The target is a four helix bundle protein from the FCB group.

Target sequence: MTHKDLEVYKLSLDLVEEIYSLTKDFPSSENYGLTSQLRRAAVSLPSNIAEGSSRGSTKDFIRFLNIASGSLSEVETQLIIAERIGYVAFPDTLKNNINSIQKMLYRLKQALTKKIND

Starting minibinder: SLPTVEEAAKRARKRARKAARDFRAGKISLEELLEILSRLQSKFRRVQSRALRALSDSDSDSDSDSSEESEAKAEEAMFAERQKLHKEIEEIVR

Co-folded model of the target and the binder:
């Protein structure tokens, strides 16, 4: 099974598309601020899932999933910031998608950790 | 790298709380507060990412000795520090 078959990877690509769509309307003053930070954090999510899955070590996979989890947390906080500033309403559908990805990463990490301990 | 990640997390939380206090006191604007919080989070994420990648790229033997247990504890501590910082920033921006 490759990372392409992982549901969490597929959902993370959908998140990237949504973040690029949402940030299109941010003011140009944010080009090197929130827009850049959000897009980089979003892209880092699927990138680290893919890198971890290709490394051939369960321990390495978990480490890259932890990096991916940090990127997802940054996306969530940066979206709250953007909403507080008034650039975007943080849609419930996006909140639900982020929550789903968070749960999938947690469960995948738990399953991999059990594998190491077996 | 353990002192670097833990120290970075503690500094980020301290700076986040100071920025929140300064905002409430009218010393900085909402935009300044949010810029500070955004930069603190991005910086910490990069520090943690570097530390975790260093563990993966290391060829130090960690198979079945105390070194492997120390790495597991370090990773768990990094995760805990990330969660603490995330929650503190989220509460400030909420």
């Amino acid at each position: 099974m490759t990372h392409k078959d992982l549901e969490v990877y597929k959902l993370s690509l959908d998140l990237v598309e949504e973040i690029y769509s949402l940030t299109k309307d941010f003011p140009s003053s944010e080009n090197y601020g929130l827009t850049s930070q959000l897009r980089r954090a979003a892209v880092s999510l699927p990138s680290n899932i893919a890198e971890g899955s290709s490394r051939g070590s369960t321990k390495d996979f978990i480490r890259f999933l932890n990096i991916a989890s940090g990127s997802l947390s940054e996306v969530e906080t940066q979206l709250i910031i953007a909403e507080r500033i008034g650039y975007v309403a943080f849609p419930d559908t996006l909140k639900n998608n982020i929550n789903s990805i968070q749960k999938m990463l947690y469960r995948l990490k738990q399953a991999l950790t059990k594998k190491i301990n077996d | 790298s353990l002192p670097t990640v833990e120290e970075a997390a503690k500094r980020a939380r301290k700076r986040a709380r100071k920025a929140a206090r300064d905002f409430r006191a009218g010393k900085i604007s909402l935009e300044e507060l949010l810029e500070i919080l955004s930069r603190l989070q991005s910086k910490f994420r990069r520090v943690q990412s570097r530390a975790l990648r260093a563990l993966s790229d290391s060829d130090s033997d960690s198979d079945s000795d105390s070194s492997e247990e120390s790495e597991a504890k370090a990773e768990e501590a990094m995760f805990a520090e990330r969660q603490k910082l995330h929650k503190e920033i989220e509460e400030i921006v909420r």

All structures and effects here come from comparing predicted complexes, not from measurement.

Step 1 swaps L to F at position 52 and H to D at position 86 of the binder. L52 rests on target I67, while H86 meets target S73 and hydrogen-bonds to T77. Computed binding holds level, so the starting sequence remains the working design. F52 still covers I67, suggesting that either hydrophobic side chain serves, while D86 only grazes S73.

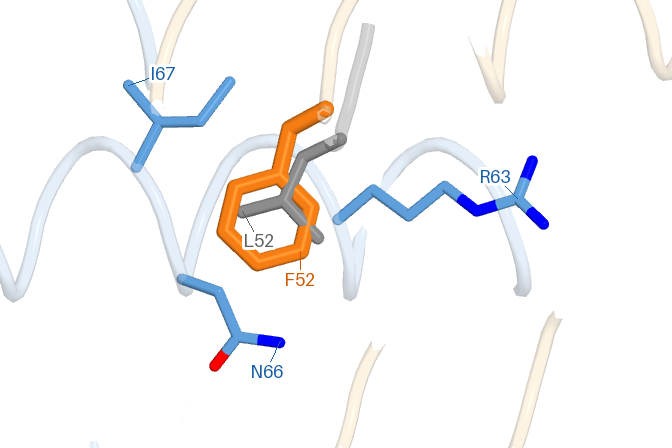
L to F at position 52, old side chain gray and new orange, with target R63, N66 and I67 in blue. Only one of the repeated predictions is pictured each time, with dashes for its possible hydrogen bonds; the text counts only contacts that most of the models share.

Step 2 swaps Q to I at position 41 and R to L at position 82. Q41 lies against target E74 and hydrogen-bonds to T77; R82 bonds to the target's N66 backbone and touches S69 and G70. Predicted binding is far weaker. No reliable pose emerges, perhaps because neither new side chain can hydrogen-bond.

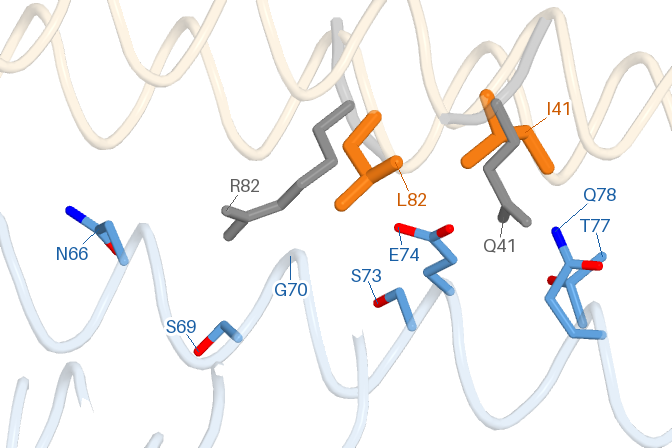
Both swaps overlaid on the earlier pose, near target N66, G70, E74 and T77.

Step 3 swaps S to L at position 42 and R to M at position 46. S42 hydrogen-bonds to target E74, and R46 sits near the similarly charged target R40. The predicted effect is strongly negative. The binder's placement becomes uncertain; crowding leucine into a polar site may outweigh any relief of repulsion.

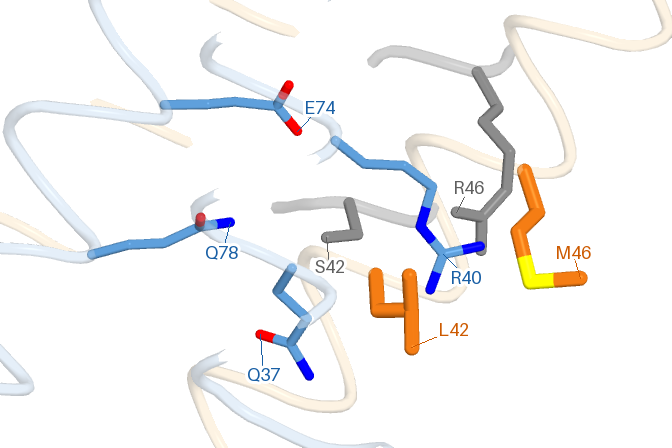
The swaps at 42 and 46, with target Q37, R40, E74 and Q78.

Step 4 swaps E to L at position 71, where the glutamate forms salt bridges with target K59 and R63. Computed binding goes down, and no dependable pose remains. Leucine cannot pair with these positive charges, which likely explains the drop.

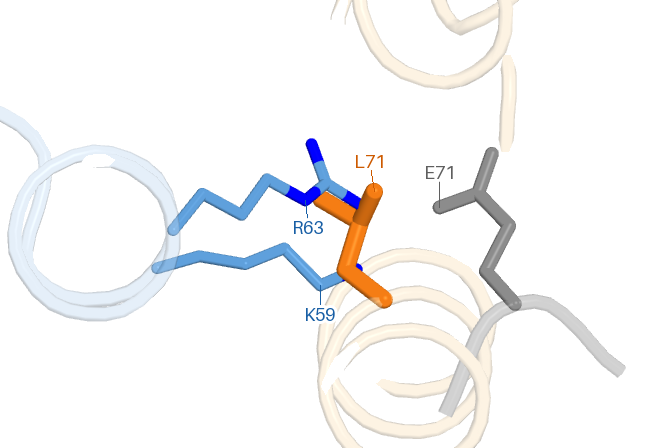
E to L at position 71 on the earlier pose, beside target K59 and R63.

Step 5 swaps E to K at position 31 and E to V at position 75. E31 has no lasting contact; E75 leans on target R63 and salt-bridges to it. Predicted binding is stronger, and this becomes the working design. K31 lies against target I85 and hydrogen-bonds to Y87, while V75 still touches R63. Lysine's nonpolar stem and polar tip plausibly suit its new partners, though either swap could be responsible.

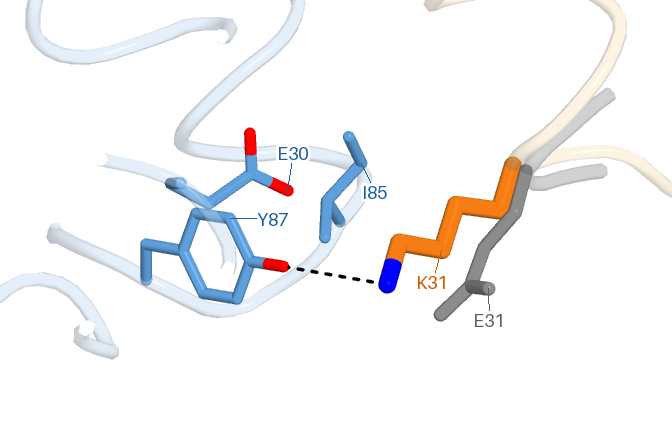
E to K at position 31, with target E30, I85 and Y87.

Step 6 swaps E to A at position 68 and V to L at position 93. E68 pairs with target K59; V93 touches target I81 and bonds to R84 through its backbone. Computed binding goes down sharply, leaving the pose unresolved. A missing salt bridge, added bulk or both may be the cause.

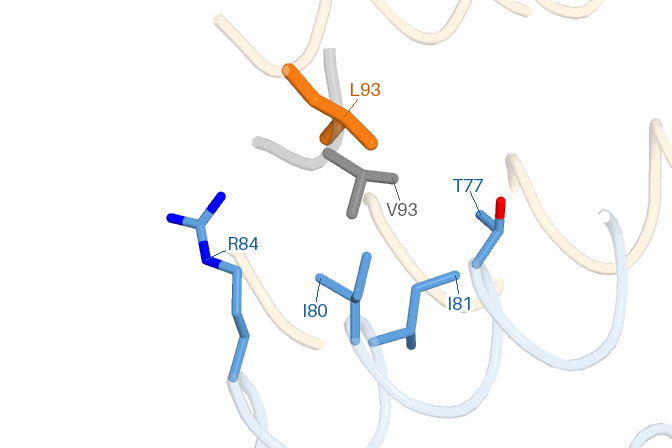
V to L at position 93 on the earlier pose, near target I80, I81 and R84.

Step 7 swaps R to P at position 46 and V to A at position 75. R46 neighbors target R40, and V75 rests on target R63. The predicted effect is heavily negative. The binder has no settled placement; proline probably disrupts its second helix, and alanine offers R63 less surface.

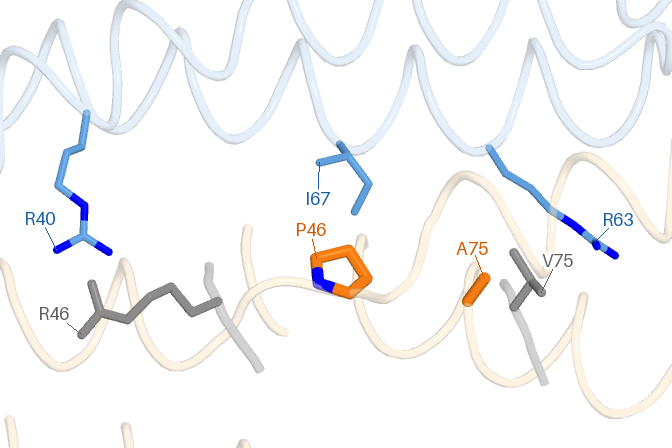
The swaps at 46 and 75 on the earlier pose, with target R40, R63 and I67.

Step 8 swaps L to R at position 34 and I to Y at position 92. Binder L34 nestles against target I81 and I85, while I92 brushes target R84. Predicted binding is much weaker, with no trustworthy pose. Putting a charge against two isoleucines is a likely problem, although the tyrosine may contribute.

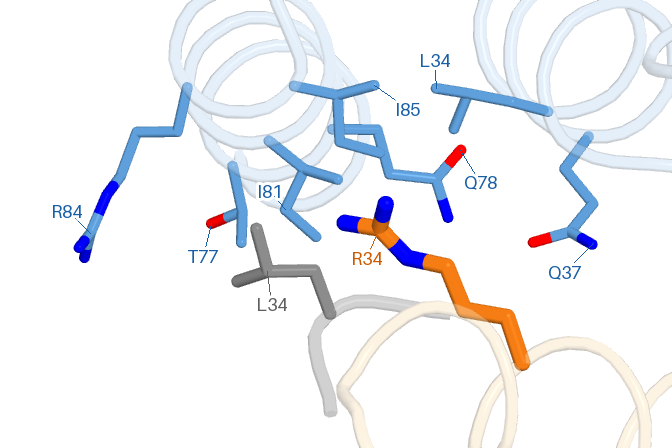
L to R at position 34 on the earlier pose, facing target I81, R84 and I85.

Step 9 swaps F to W at position 79 and R to I at position 82. F79 covers target N66 and I67; R82 bonds to the N66 backbone and touches target G70. Computed binding goes far down. The pose is in doubt, possibly because tryptophan is too large or isoleucine cannot supply the hydrogen bond.

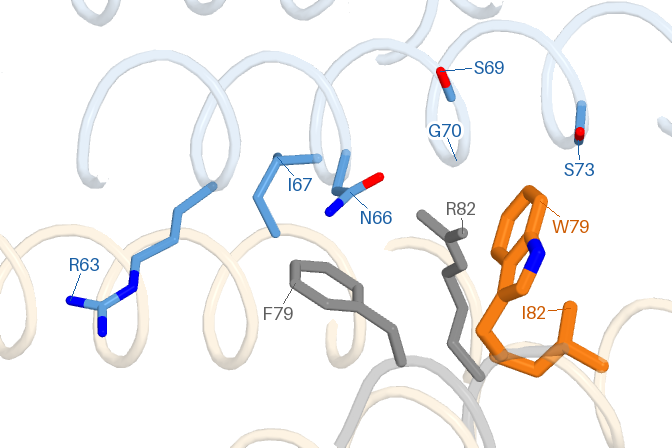
The swaps at 79 and 82 on the earlier pose, near target N66, I67 and G70.

Step 10 swaps H to N at position 86, where the histidine now sits on target G70. The predicted effect is strongly negative. N86 only skims target G70 and S73, and binder R82 loses its bond to target N66. Lost packing may matter, but aspartate here is tolerated in step 1, in a different background, so size alone is no explanation.

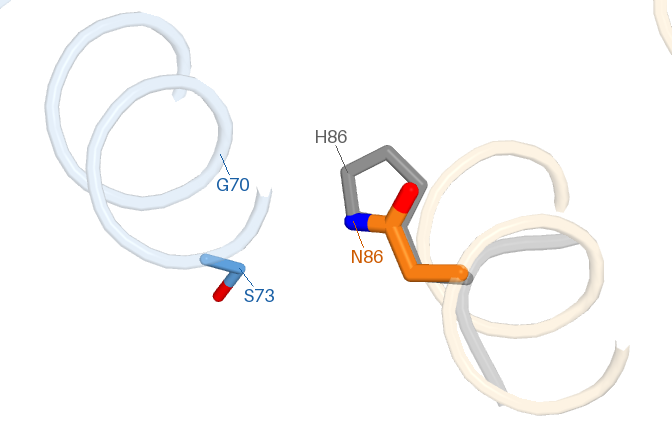
H to N at position 86, beside target G70 and S73.

Step 11 swaps L to Y at position 30 and S to A at position 38. L30 grazes target R84, and S38 hydrogen-bonds to target Q37 and Q78. Computed binding goes up, and both swaps join the working design. Y30 lies along R84 and hydrogen-bonds to it; A38 fits against Q78, keeping a backbone bond. Either new contact could account for the gain.

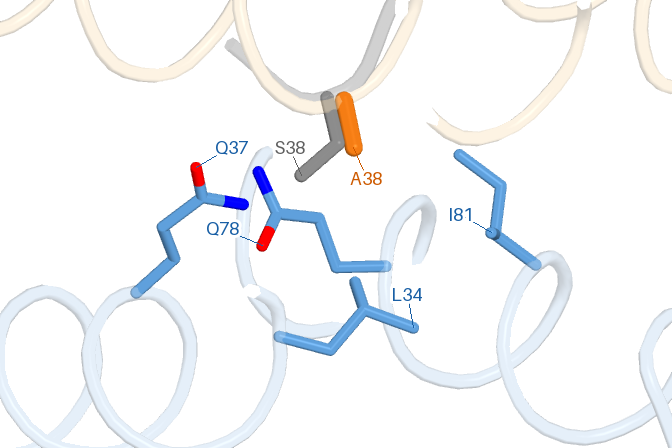
S to A at position 38, among target L34, Q37, Q78 and I81.

Step 12 swaps E to L at position 35, where the glutamate lies close to target E30. Predicted binding is much stronger, and the swap is carried forward. L35 settles against target L34 and I85, probably replacing charge repulsion with hydrophobic burial.

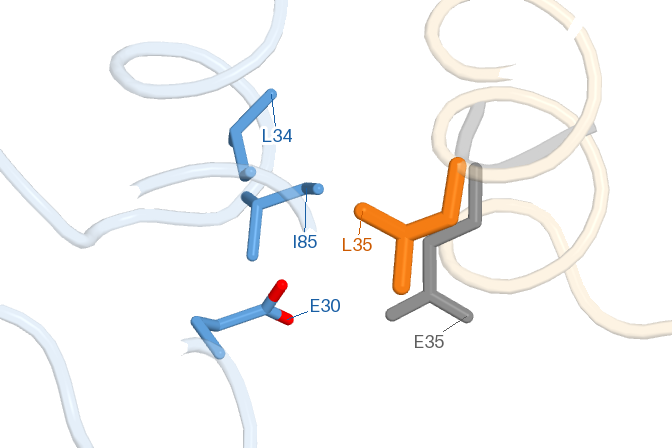
E to L at position 35, with target E30, L34 and I85.

Step 13 swaps Q to H at position 41 and H to A at position 86. Q41 touches target E74 and T77, and H86 touches target G70. The predicted effect is negative. H41 keeps both contacts and adds a hydrogen bond to target Q78, but A86 falls out of contact and binder L34 leaves target I81. These losses may outweigh the new bond.

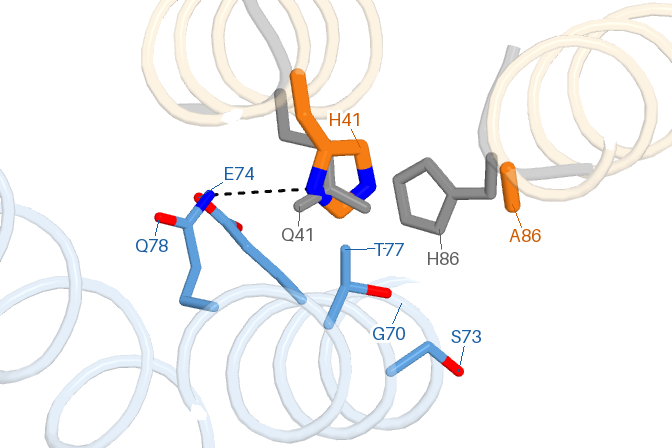
The swaps at 41 and 86, with target G70, E74, T77 and Q78.

Step 14 swaps Q to P at position 41 and F to K at position 79. Q41 meets target E74 and T77; F79 spans target R63, N66 and I67. Computed binding goes down steeply. The binder shifts, and neither new residue holds a contact. Proline may bend the helix, and R63 may repel lysine.

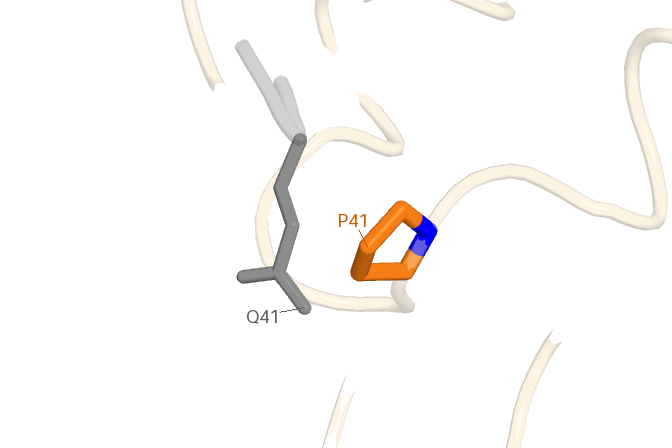
Q to P at position 41, with the old binder overlaid on the new pose and no target residue near enough to draw.

Step 15 swaps R to D at position 53, where the arginine salt-bridges to target E51 and rests on F64. Predicted binding is essentially unchanged, and the working design keeps R53. D53 has no steady partner, while binder H86 and E90 gain hydrogen bonds to target S73. The arginine's contacts seem dispensable, or are offset elsewhere.

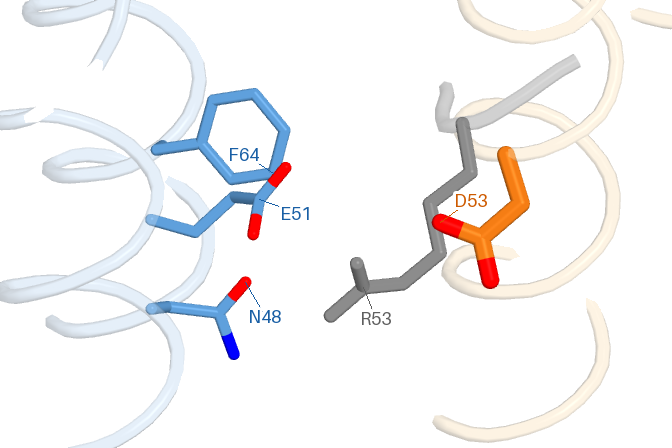
R to D at position 53, with target N48, E51 and F64.

Step 16 swaps A to Q at position 38 and R to V at position 45. A38 sits against target Q78; R45 touches target A41 and S71 and salt-bridges to E74. The predicted effect is large and negative. Q38 reaches target L34, Q78 and I81, and V45 meets target G70 and E74. The missing salt bridge may be responsible, or crowding by Q38, since binder L35 loses target L34.

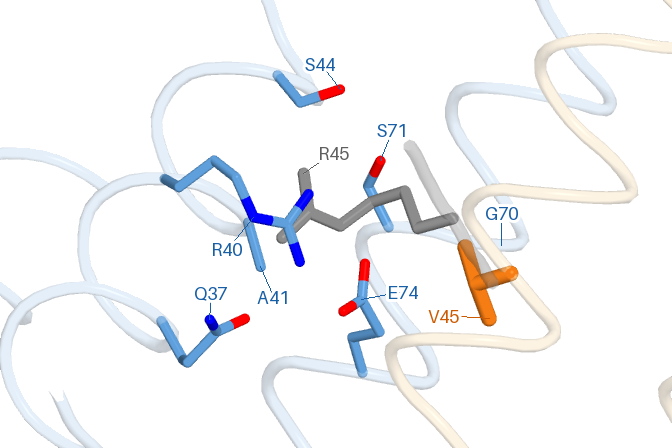
R to V at position 45, near target A41, G70, S71 and E74.

Step 17 swaps L to F at position 55 and I to V at position 89. The old residues only brush target R63 and T77, respectively. Predicted binding is far weaker. The new residues touch just as lightly, so local contacts do not explain this, though elsewhere binder F79 loses target R63 and I67.

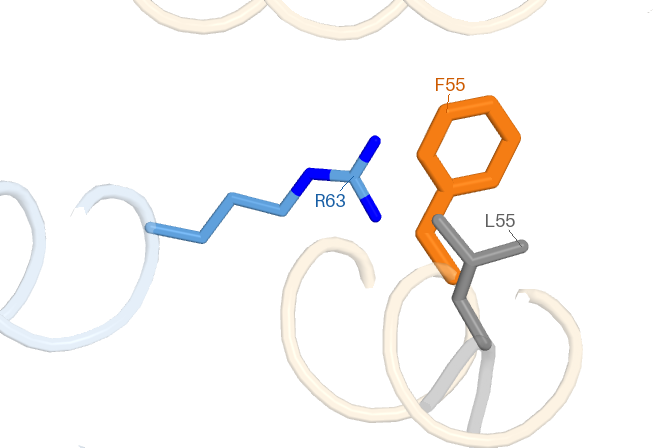
L to F at position 55, beside target R63.

Step 18 swaps L to N at position 35 and E to H at position 90. L35 covers target L34 and I85, and E90 grazes target T77. Computed binding goes down by a wide margin. H90 gains a hydrogen bond to T77, but N35 scarcely reaches the hydrophobic pair. Together with step 12, this suggests that a polar residue fits position 35 poorly.

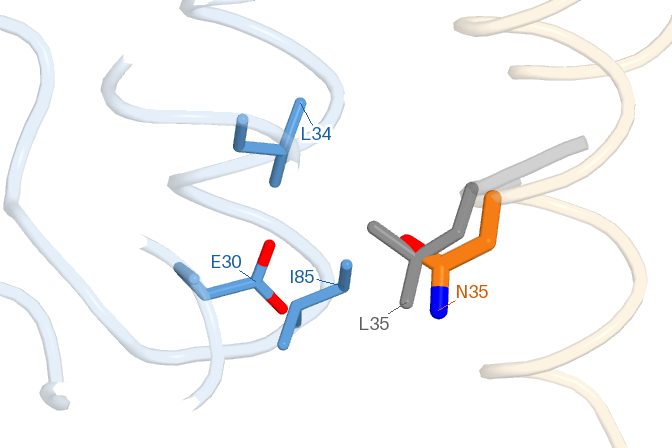
L to N at position 35, with target E30, L34 and I85.

Step 19 swaps Y to D at position 30, where the tyrosine lies on target R84 and hydrogen-bonds to it. The predicted effect is neutral, and Y30 stays. D30 makes no persistent contact, so the tyrosine appears optional, hinting that A38 matters more in step 11.

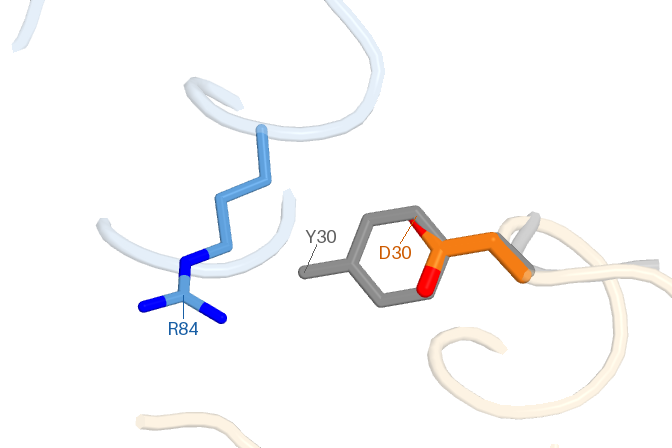
Y to D at position 30, beside target R84.

The best design is the one from step 12, with far stronger predicted binding than the start. It carries Y30, K31, L35, A38 and V75.

Final sequence: SLPTVEEAAKRARKRARKAARDFRAGKISYKELLLILARLQSKFRRVQSRALRALSDSDSDSDSDSSEESEAKAVEAMFAERQKLHKEIEEIVR

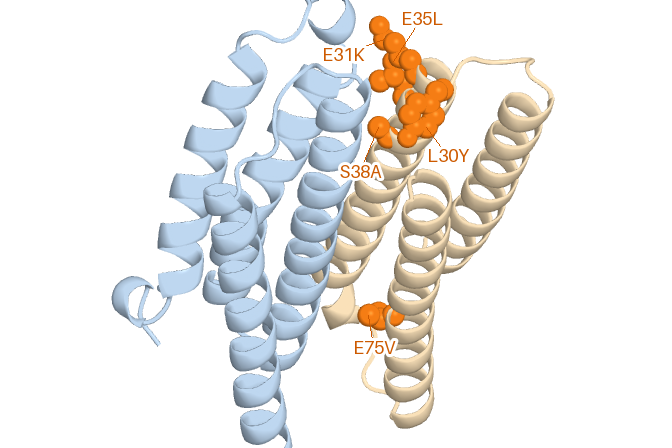
The final complex, target pale blue and binder pale orange, with side chains that differ from the start as orange spheres.

The predictions favor hydrophobic cover for target L34, I81 and I85, supplied by binder L34 and, most clearly, L35. They also favor an acid at binder position 71, facing target K59 and R63, and histidine over asparagine at 86. Paired swaps give less certain support for binder K31, a small residue at 38, Q41 and R45 beside target E74, F79 over target I67, and R82 reaching the target's N66 backbone. Binder positions 30, 52 and 53 appear more forgiving. The predictions argue against charged or polar side chains at 34 and 35, proline within the second helix, and trading the polar residues at 41, 42, 45, 71 or 82 for hydrophobic ones.